# Fitting a nanobody to a YdhG-like protein

A surface that mixes oily and polar groups asks two things of a binder: cover the hydrocarbon closely, and find new hydrogen-bond partners for the polar atoms that lose their water. The site on this target, a YdhG-like domain-containing protein from Oceanobacillus, posed that problem, with leucine and aromatic rings lying beside glutamine, lysine and exposed backbone. All structures and binding effects described here were computed, not measured.

Target sequence: MASKLTFETIDEYISQFPNDIQEKLNTLRAIIKDAAPAAQEKISYQMPTFALKGNLIHFAAYKHHIGLYPGASGVAAFEKELAGYKTSKGTVQIPIEEQLPSELIGKIVKFKVDENMNKAEARRKR

Starting nanobody: QVQLQESGGGLVQAGGSLRLSCAASGNTDSLFLMGWYRQAPGKEREFVAAIGYNGKATYADSVKGRFTISRDNAKNTVYLQMNSLKPEDTAVYYCASAGGNYWGQGTQVTVSS

The two are predicted to dock like this:
Amino acid sequence: MASKLTFETIDEYISQFPNDIQEKLNTLRAIIKDAAPAAQEKISYQMPTFALKGNLIHFAAYKHHIGLYPGASGVAAFEKELAGYKTSKGTVQIPIEEQLPSELIGKIVKFKVDENMNKAEARRKR
Amino acid sequence: QVQLQESGGGLVQAGGSLRLSCAASGNTDSLFLMGWYRQAPGKEREFVAAIGYNGKATYADSVKGRFTISRDNAKNTVYLQMNSLKPEDTAVYYCASAGGNYWGQGTQVTVSS
């Protein structure tokens, strides 16, 4: 086997964690997939990524939180709803022991889908 | 900003054993998949072993059964126990993080016949 220090799939990324963290990551993955059923899974920046006409969102596990990366537009659009979480310009930290905010994550993903679709429509018009 | 520091290399006779360590410091919050590569003179760097945060290990065929990778997550340290060493194992051994974003400076292992 040609082993490597890289992830090619979201399954590979998740498999490295203890079972409780794997379950949490798979729950997050399912939330995103439900919100963007046409999106493709891939790895970008060594992180799980969903894409549909461009990157929608990345996520990763850290020692004490789940990192969600909807980008600057996603964080800005949901500033009020995200007030209870530690955020930066393009990132949201969800404490590892807390339940995932499924409805909020779904809304953020749908916003990113709309954003990408609008950008793709603009590029097609001449 | 992560620093990886290897130690434990040296000169050993064929059939002997060495234990390498890789201590991670700095912002280690995202250091999960870690591993070892090695590079012999005149050859390309090659994969040796990897270990996930949960302790799941993967090995190159050339070292299976002789080398054991392990980790202590509380110490942010990864180990490579190298048994039944052969002259062909002579190389600089590098600790690395997933994606090759961080590398140590390497530790020399020399196996004499």

Residues are numbered sequentially along each chain, without an antibody numbering scheme.

In the starting model, the nanobody's first binding loop, CDR1, lay against target Leu5, Phe7, Phe17, Ala61 and Tyr62. CDR2 hydrogen-bonded to the target backbone around the helical residue Gln16, and CDR3 to the backbone of target Leu5. The nanobody framework added contacts with target Ser3, Leu5 and Lys63. This design served as the first lead.

## Gly99Leu

The first candidate put leucine in place of CDR3's Gly99, whose backbone hydrogen-bonded to that of target Leu5. The substitution was predicted to weaken binding and was dropped. No reliable bound arrangement emerged, so perhaps the loop, in this sequence context, could not make room for the side chain.

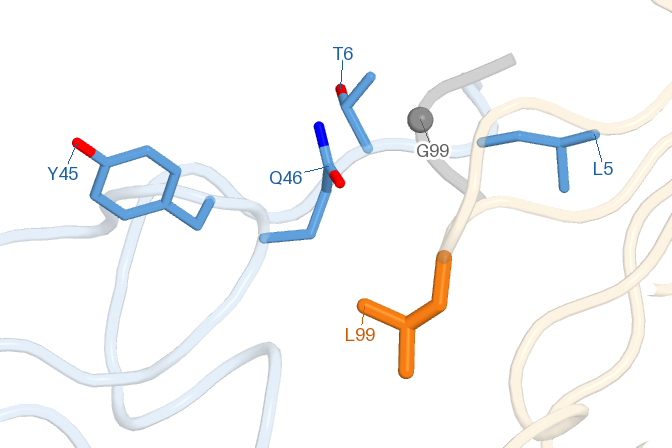
Gly99Leu laid onto the earlier pose, with the old residue in gray, the new one in orange and target Leu5, Thr6, Tyr45 and Gln46 in blue. Dashes in these pictures mark polar contacts in a single prediction; the text follows the consensus of the predictions, so the two can differ.

## Met34Gln

Met34 in CDR1, which only grazed target Leu5, became glutamine. This candidate scored below the current lead and could not be placed on the target with confidence. This position usually points into a nanobody's core, where a polar amide may have unsettled the support for the loop.

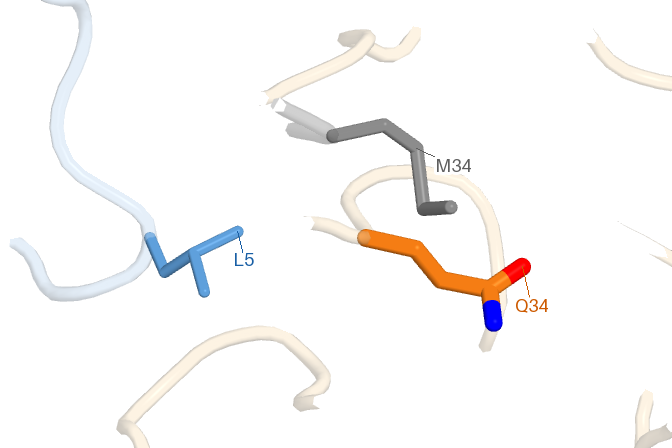
Met34Gln beside target Leu5.

## Asn101Leu

Leucine replaced Asn101, a CDR3 residue with no consistent target contact. The change was predicted to be harmless but brought no clear gain, so it was not kept. Leucine found no lasting partner either, which probably explains the indifference, although binder Asp29 lost its contact with target Tyr62.

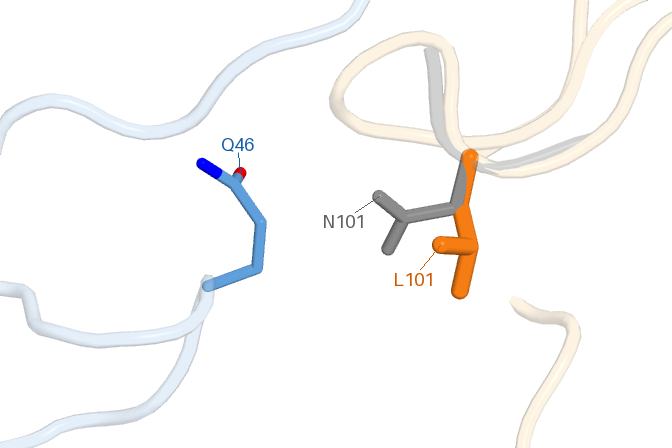
Asn101Leu with target Gln46.

## Asp29Tyr + Phe32Trp

Two CDR1 residues grew together: Asp29, which rested on target Tyr62, and Phe32, which sat against target Phe17, Ala61 and Tyr62. The pair was predicted to be harmful, and the binding geometry became uncertain. Larger rings may have crowded this patch, but the effect could not be assigned to either one.

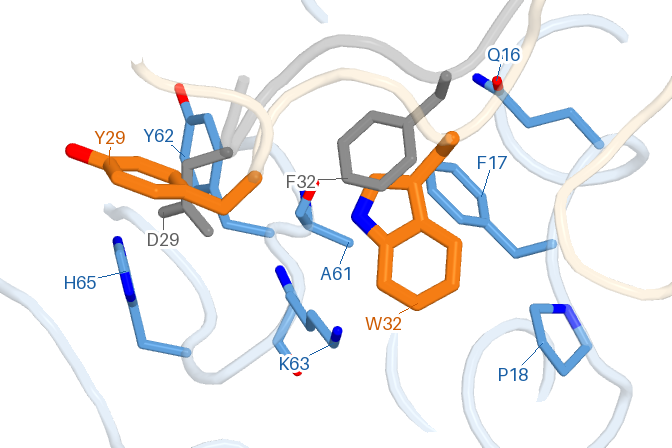
Asp29Tyr + Phe32Trp among target residues including Phe17, Ala61, Tyr62 and Lys63.

## Ala50Leu

Ala50 in CDR2, in glancing contact with target Leu5, was enlarged to leucine. The result scored below the current lead, with no well-defined complex. Binder Leu33 and Tyr37 already flanked target Leu5, so there may have been little space left to fill.

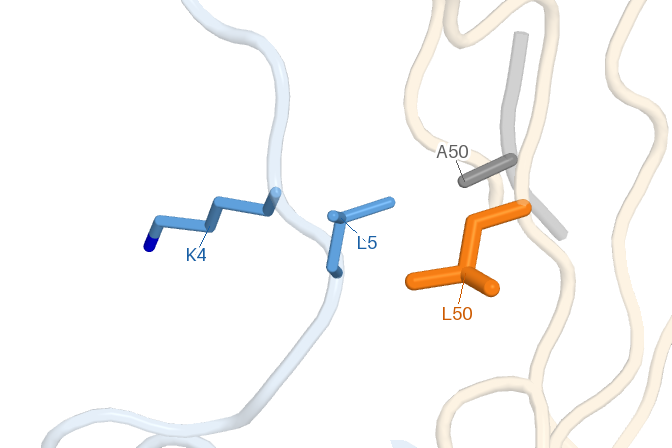
Ala50Leu near target Lys4 and Leu5.

## Ser30Arg

Arginine replaced CDR1's Ser30, which lay against target Tyr62. This substitution was predicted to strengthen binding, and the candidate became the current lead. Arg30 kept the tyrosine contact, reached target Met47 and hydrogen-bonded to the backbone of target Tyr45. Arginine's hydrocarbon stem and hydrogen-bonding tip plausibly suited a mixed surface that serine was too short to span.

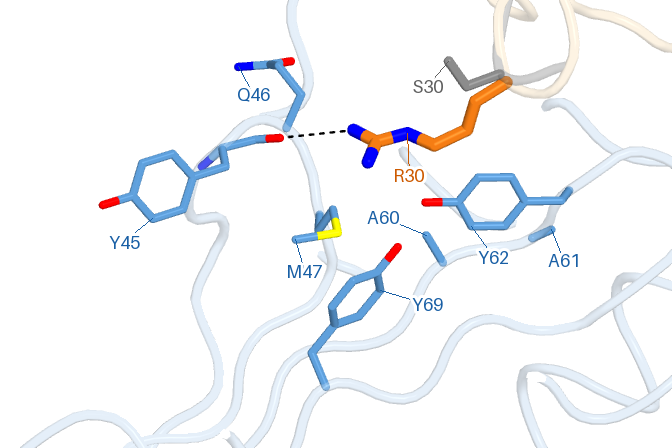
Ser30Arg with target residues including Tyr45, Met47 and Tyr62.

## Phe32Met

Binder Phe32, now nestled among target Phe17, Ala61, Tyr62 and Lys63, was exchanged for methionine. Binding was predicted to weaken sharply, and no dependable pose was found. Both side chains are hydrophobic, which suggests that the ring's flat, rigid shape mattered as well as its oiliness.

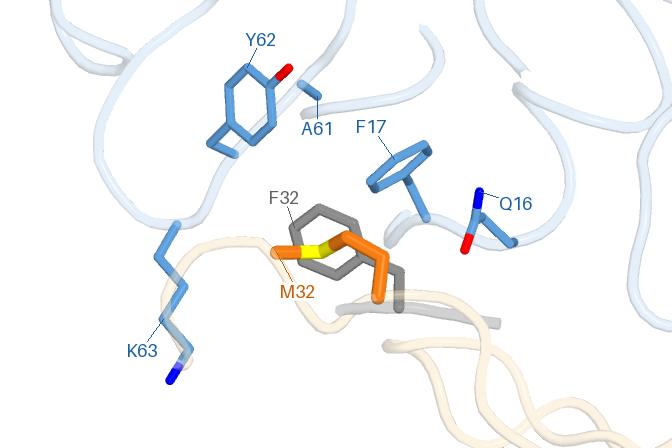
Phe32Met with target Gln16, Phe17, Ala61, Tyr62 and Lys63.

## Gly52Ser + Gly99Leu

This candidate gave side chains to Gly52 in CDR2, which brushed target Gln16, and Gly99 in CDR3, the backbone partner of target Leu5. It scored far above the current lead, and both substitutions were carried forward with Arg30.

Binder Ser52 settled against target Gln16, while Leu99 traded the backbone bond for contacts with target Phe7, Gln16 and Phe17. Binder Phe32 left target Ala61 and gained Pro18 and Ile21. Meanwhile, binder Arg30 lost target Met47, and binder Asn54 lost its bond to the backbone of target Ser15.

Gly99Leu alone had been predicted to harm the starting design. Ser52, Arg30 or both may have allowed a shifted fit with room for leucine, but the share due to each substitution was not isolated.

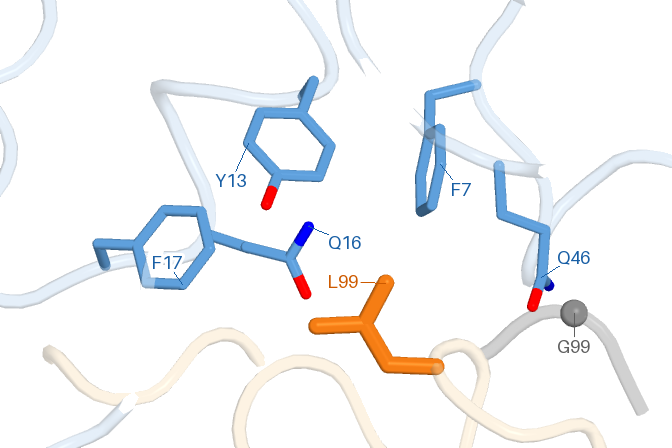
Gly99Leu, with the old binder laid onto the new pose, near target Phe7, Tyr13, Gln16, Phe17 and Gln46.

## Leu99Trp

Binder Leu99, in contact with target Phe7, Gln16 and Phe17, became tryptophan. The substitution was predicted to be very harmful. Trp99 instead met target Met47 and Ala60 and made a backbone hydrogen bond with target Gln46. Binder Phe32 returned to target Ala61 at the expense of Pro18 and Ile21, and binder Leu33 stopped packing against target Gln16. The bulky ring seems to have undone the shifted fit, and new hydrogen bonds from binder Tyr37 and Asn54 did not compensate.

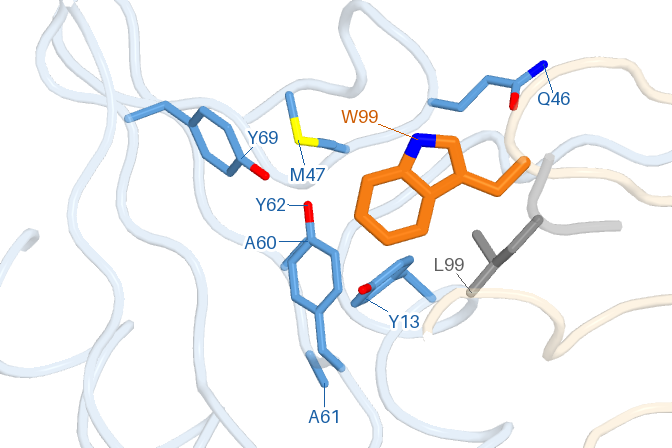
Leu99Trp with target residues including Gln46, Met47 and Ala60.

## Leu99Asn

The same leucine, lying against target Phe7, Gln16 and Phe17, was next changed to asparagine, similar in size but polar. This was predicted to be helpful, and the candidate took over as the current lead. Asn99 gave up the packing and hydrogen-bonded to target Gln16. Binder Asn76 gained a bond to target Lys63, while binder Ala98 lost a backbone bond with target Gln46. An amide can both donate and accept hydrogen bonds, so it may have served the target's glutamine better than a hydrocarbon could.

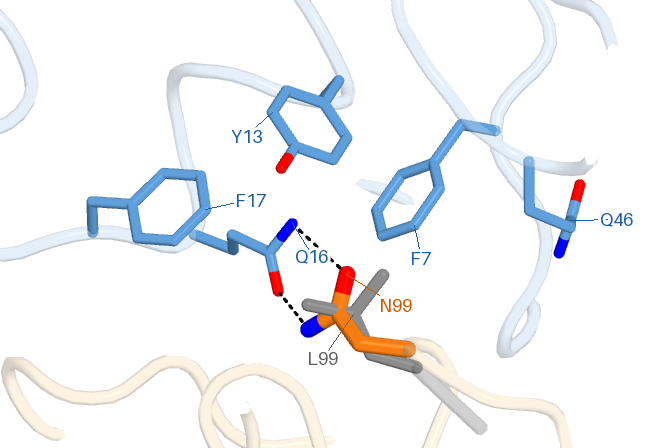
Leu99Asn with target Phe7, Tyr13, Gln16, Phe17 and Gln46.

## Phe32Tyr

Tyrosine added a hydroxyl to binder Phe32, which by now touched target Gln16, Phe17, Pro18, Ile21, Tyr62 and Lys63. The candidate scored below the current lead. The ring kept its other partners but lost target Tyr62 and Lys63, and the hydrogen bonds from binder Thr28 and Asn76 to that lysine disappeared. Accommodating the hydroxyl probably eased the nanobody away from this target loop.

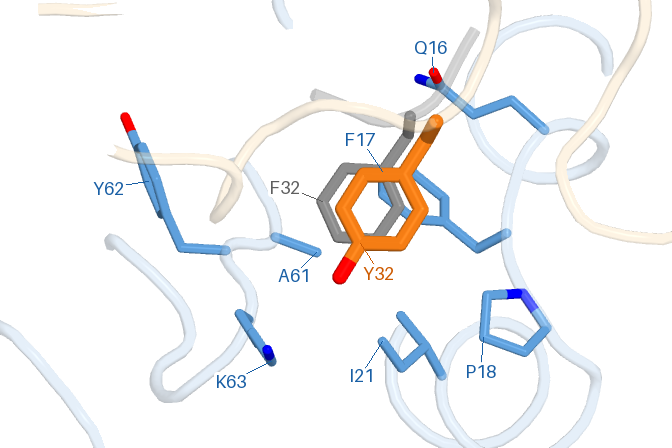
Phe32Tyr among target residues including Phe17, Pro18, Ile21, Tyr62 and Lys63.

## Leu33Phe + Asn99Val

Phenylalanine replaced CDR1's Leu33, which contacted target Leu5, Phe7 and Gln16 and made a backbone hydrogen bond with that glutamine. Valine replaced binder Asn99, another hydrogen-bond partner of target Gln16. Together they were predicted to weaken binding greatly, leaving no convincing complex. Crowding by the ring, loss of the amide or both could have been responsible.

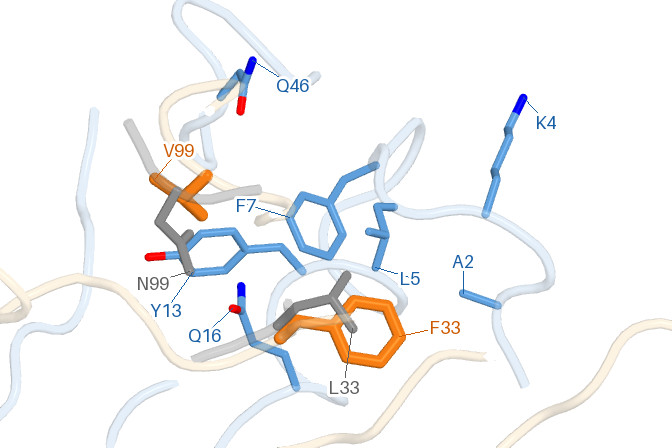
Leu33Phe + Asn99Val with target residues including Leu5, Phe7 and Gln16.

## Ser52Gly + Tyr53Lys

In CDR2, Ser52 reverted to glycine and Tyr53 became lysine. The serine had touched target Met1 and Gln16, while the tyrosine had leaned on target Pro18 and bonded backbone to backbone with Gln16. This candidate scored far below the current lead, and its placement was unresolved. The loop may have lost both packing and stiffness, though the two substitutions were not tested apart.

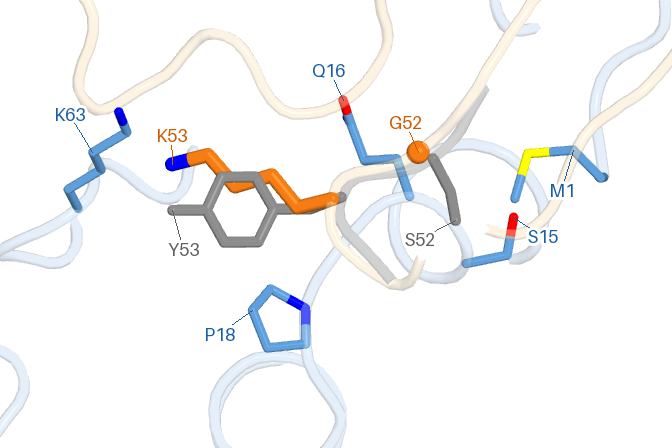
Ser52Gly + Tyr53Lys laid onto the earlier pose, near target residues including Met1, Gln16 and Pro18.

## Gly35Trp

Gly35, at the end of CDR1 and just within reach of target Leu5, became tryptophan. The prediction was a severe weakening of binding, with no trustworthy pose. Most likely the large ring could not fit where there had been only a hydrogen.

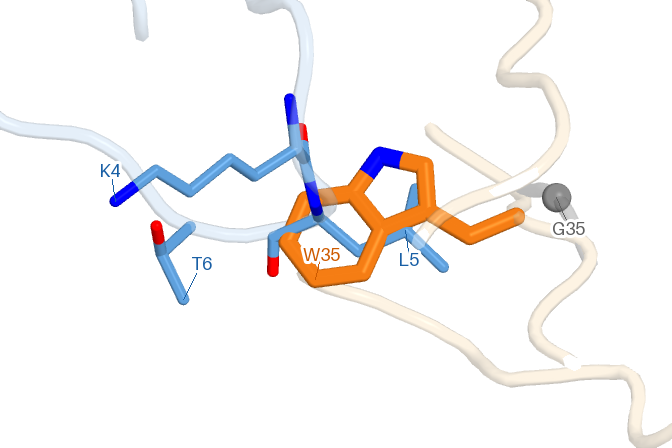
Gly35Trp laid onto the earlier pose, beside target Lys4, Leu5 and Thr6.

## Lys56Leu + Asn99Thr

Leucine replaced CDR2's Lys56, which skimmed target Met1, and threonine replaced binder Asn99, hydrogen-bonded to target Gln16. The combination was predicted to be very harmful. Leu56 made no persistent contact, and Thr99 hardly reached the glutamine. Binder Asn76 lost its bond to target Lys63, although binder Asp29 now lay against that lysine. Threonine may have been too short to stand in for the amide, but a cost from Leu56 could not be excluded.

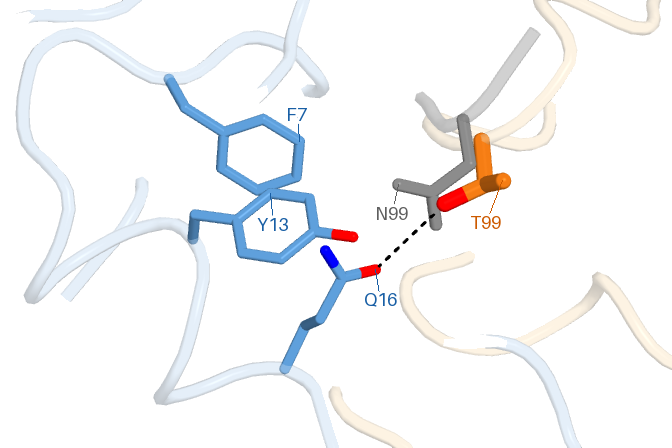
Asn99Thr with target Phe7, Tyr13 and Gln16.

## Ala98Met

Ala98 in CDR3, tucked against target Leu5 and Phe7, was lengthened to methionine. The candidate scored far below the current lead and had no clear binding mode. Alanine's methyl group probably already filled the available space.

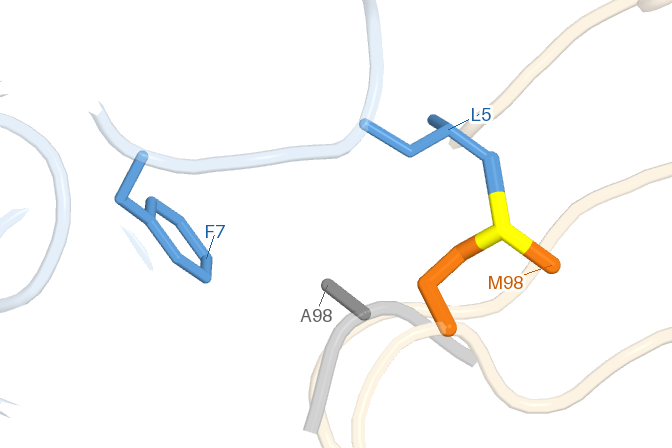
Ala98Met beside target Leu5 and Phe7.

## Ser30Arg + Gly52Ser + Gly99Asn

The best design overall carried these three substitutions, with position 99 reaching asparagine by way of leucine. It scored far above the starting nanobody, and its interface was predicted with confidence.

Final nanobody: QVQLQESGGGLVQAGGSLRLSCAASGNTDRLFLMGWYRQAPGKEREFVAAISYNGKATYADSVKGRFTISRDNAKNTVYLQMNSLKPEDTAVYYCASANGNYWGQGTQVTVSS

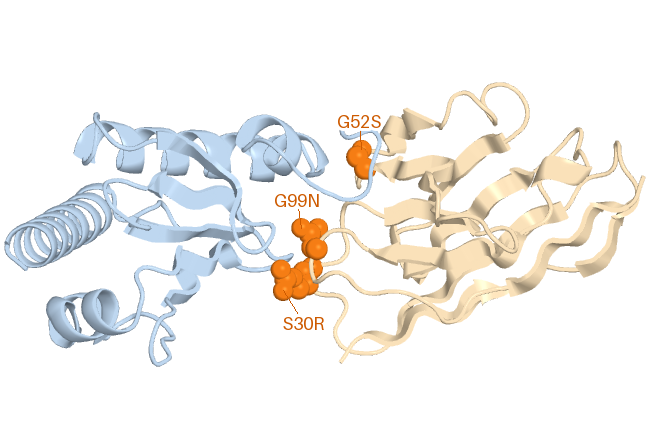
The whole final complex, with the target in pale blue, the binder in pale orange and the side chains that differ from the start as orange spheres.

## What this target wanted from a binder

The predictions favored compact hydrophobic contacts around target Leu5 and Phe7, supplied by binder Leu33 and Ala98, with framework Tyr37 also holding Leu5. Added bulk at binder positions 35, 50 and 98 scored poorly, so a light contact was no evidence of spare room. At binder position 32 they favored phenylalanine, which bridged the target's Phe17 region and its Tyr62 loop, over both methionine and tyrosine.

Around target Gln16, the preferred arrangement combined backbone hydrogen bonds from binder Leu33 and Tyr53 with a small serine at 52 and an amide at 99, where tryptophan was a choice to avoid. Beside target Tyr62, arginine was favored over serine at binder position 30, although its additional contacts did not persist in the final model. Binder Thr28 and Asn76 secured the neighboring target Lys63. Overall, the predictions favored keeping the hydrophobic contacts snug, avoiding extra bulk among them and offering the target's polar groups partners of suitable reach.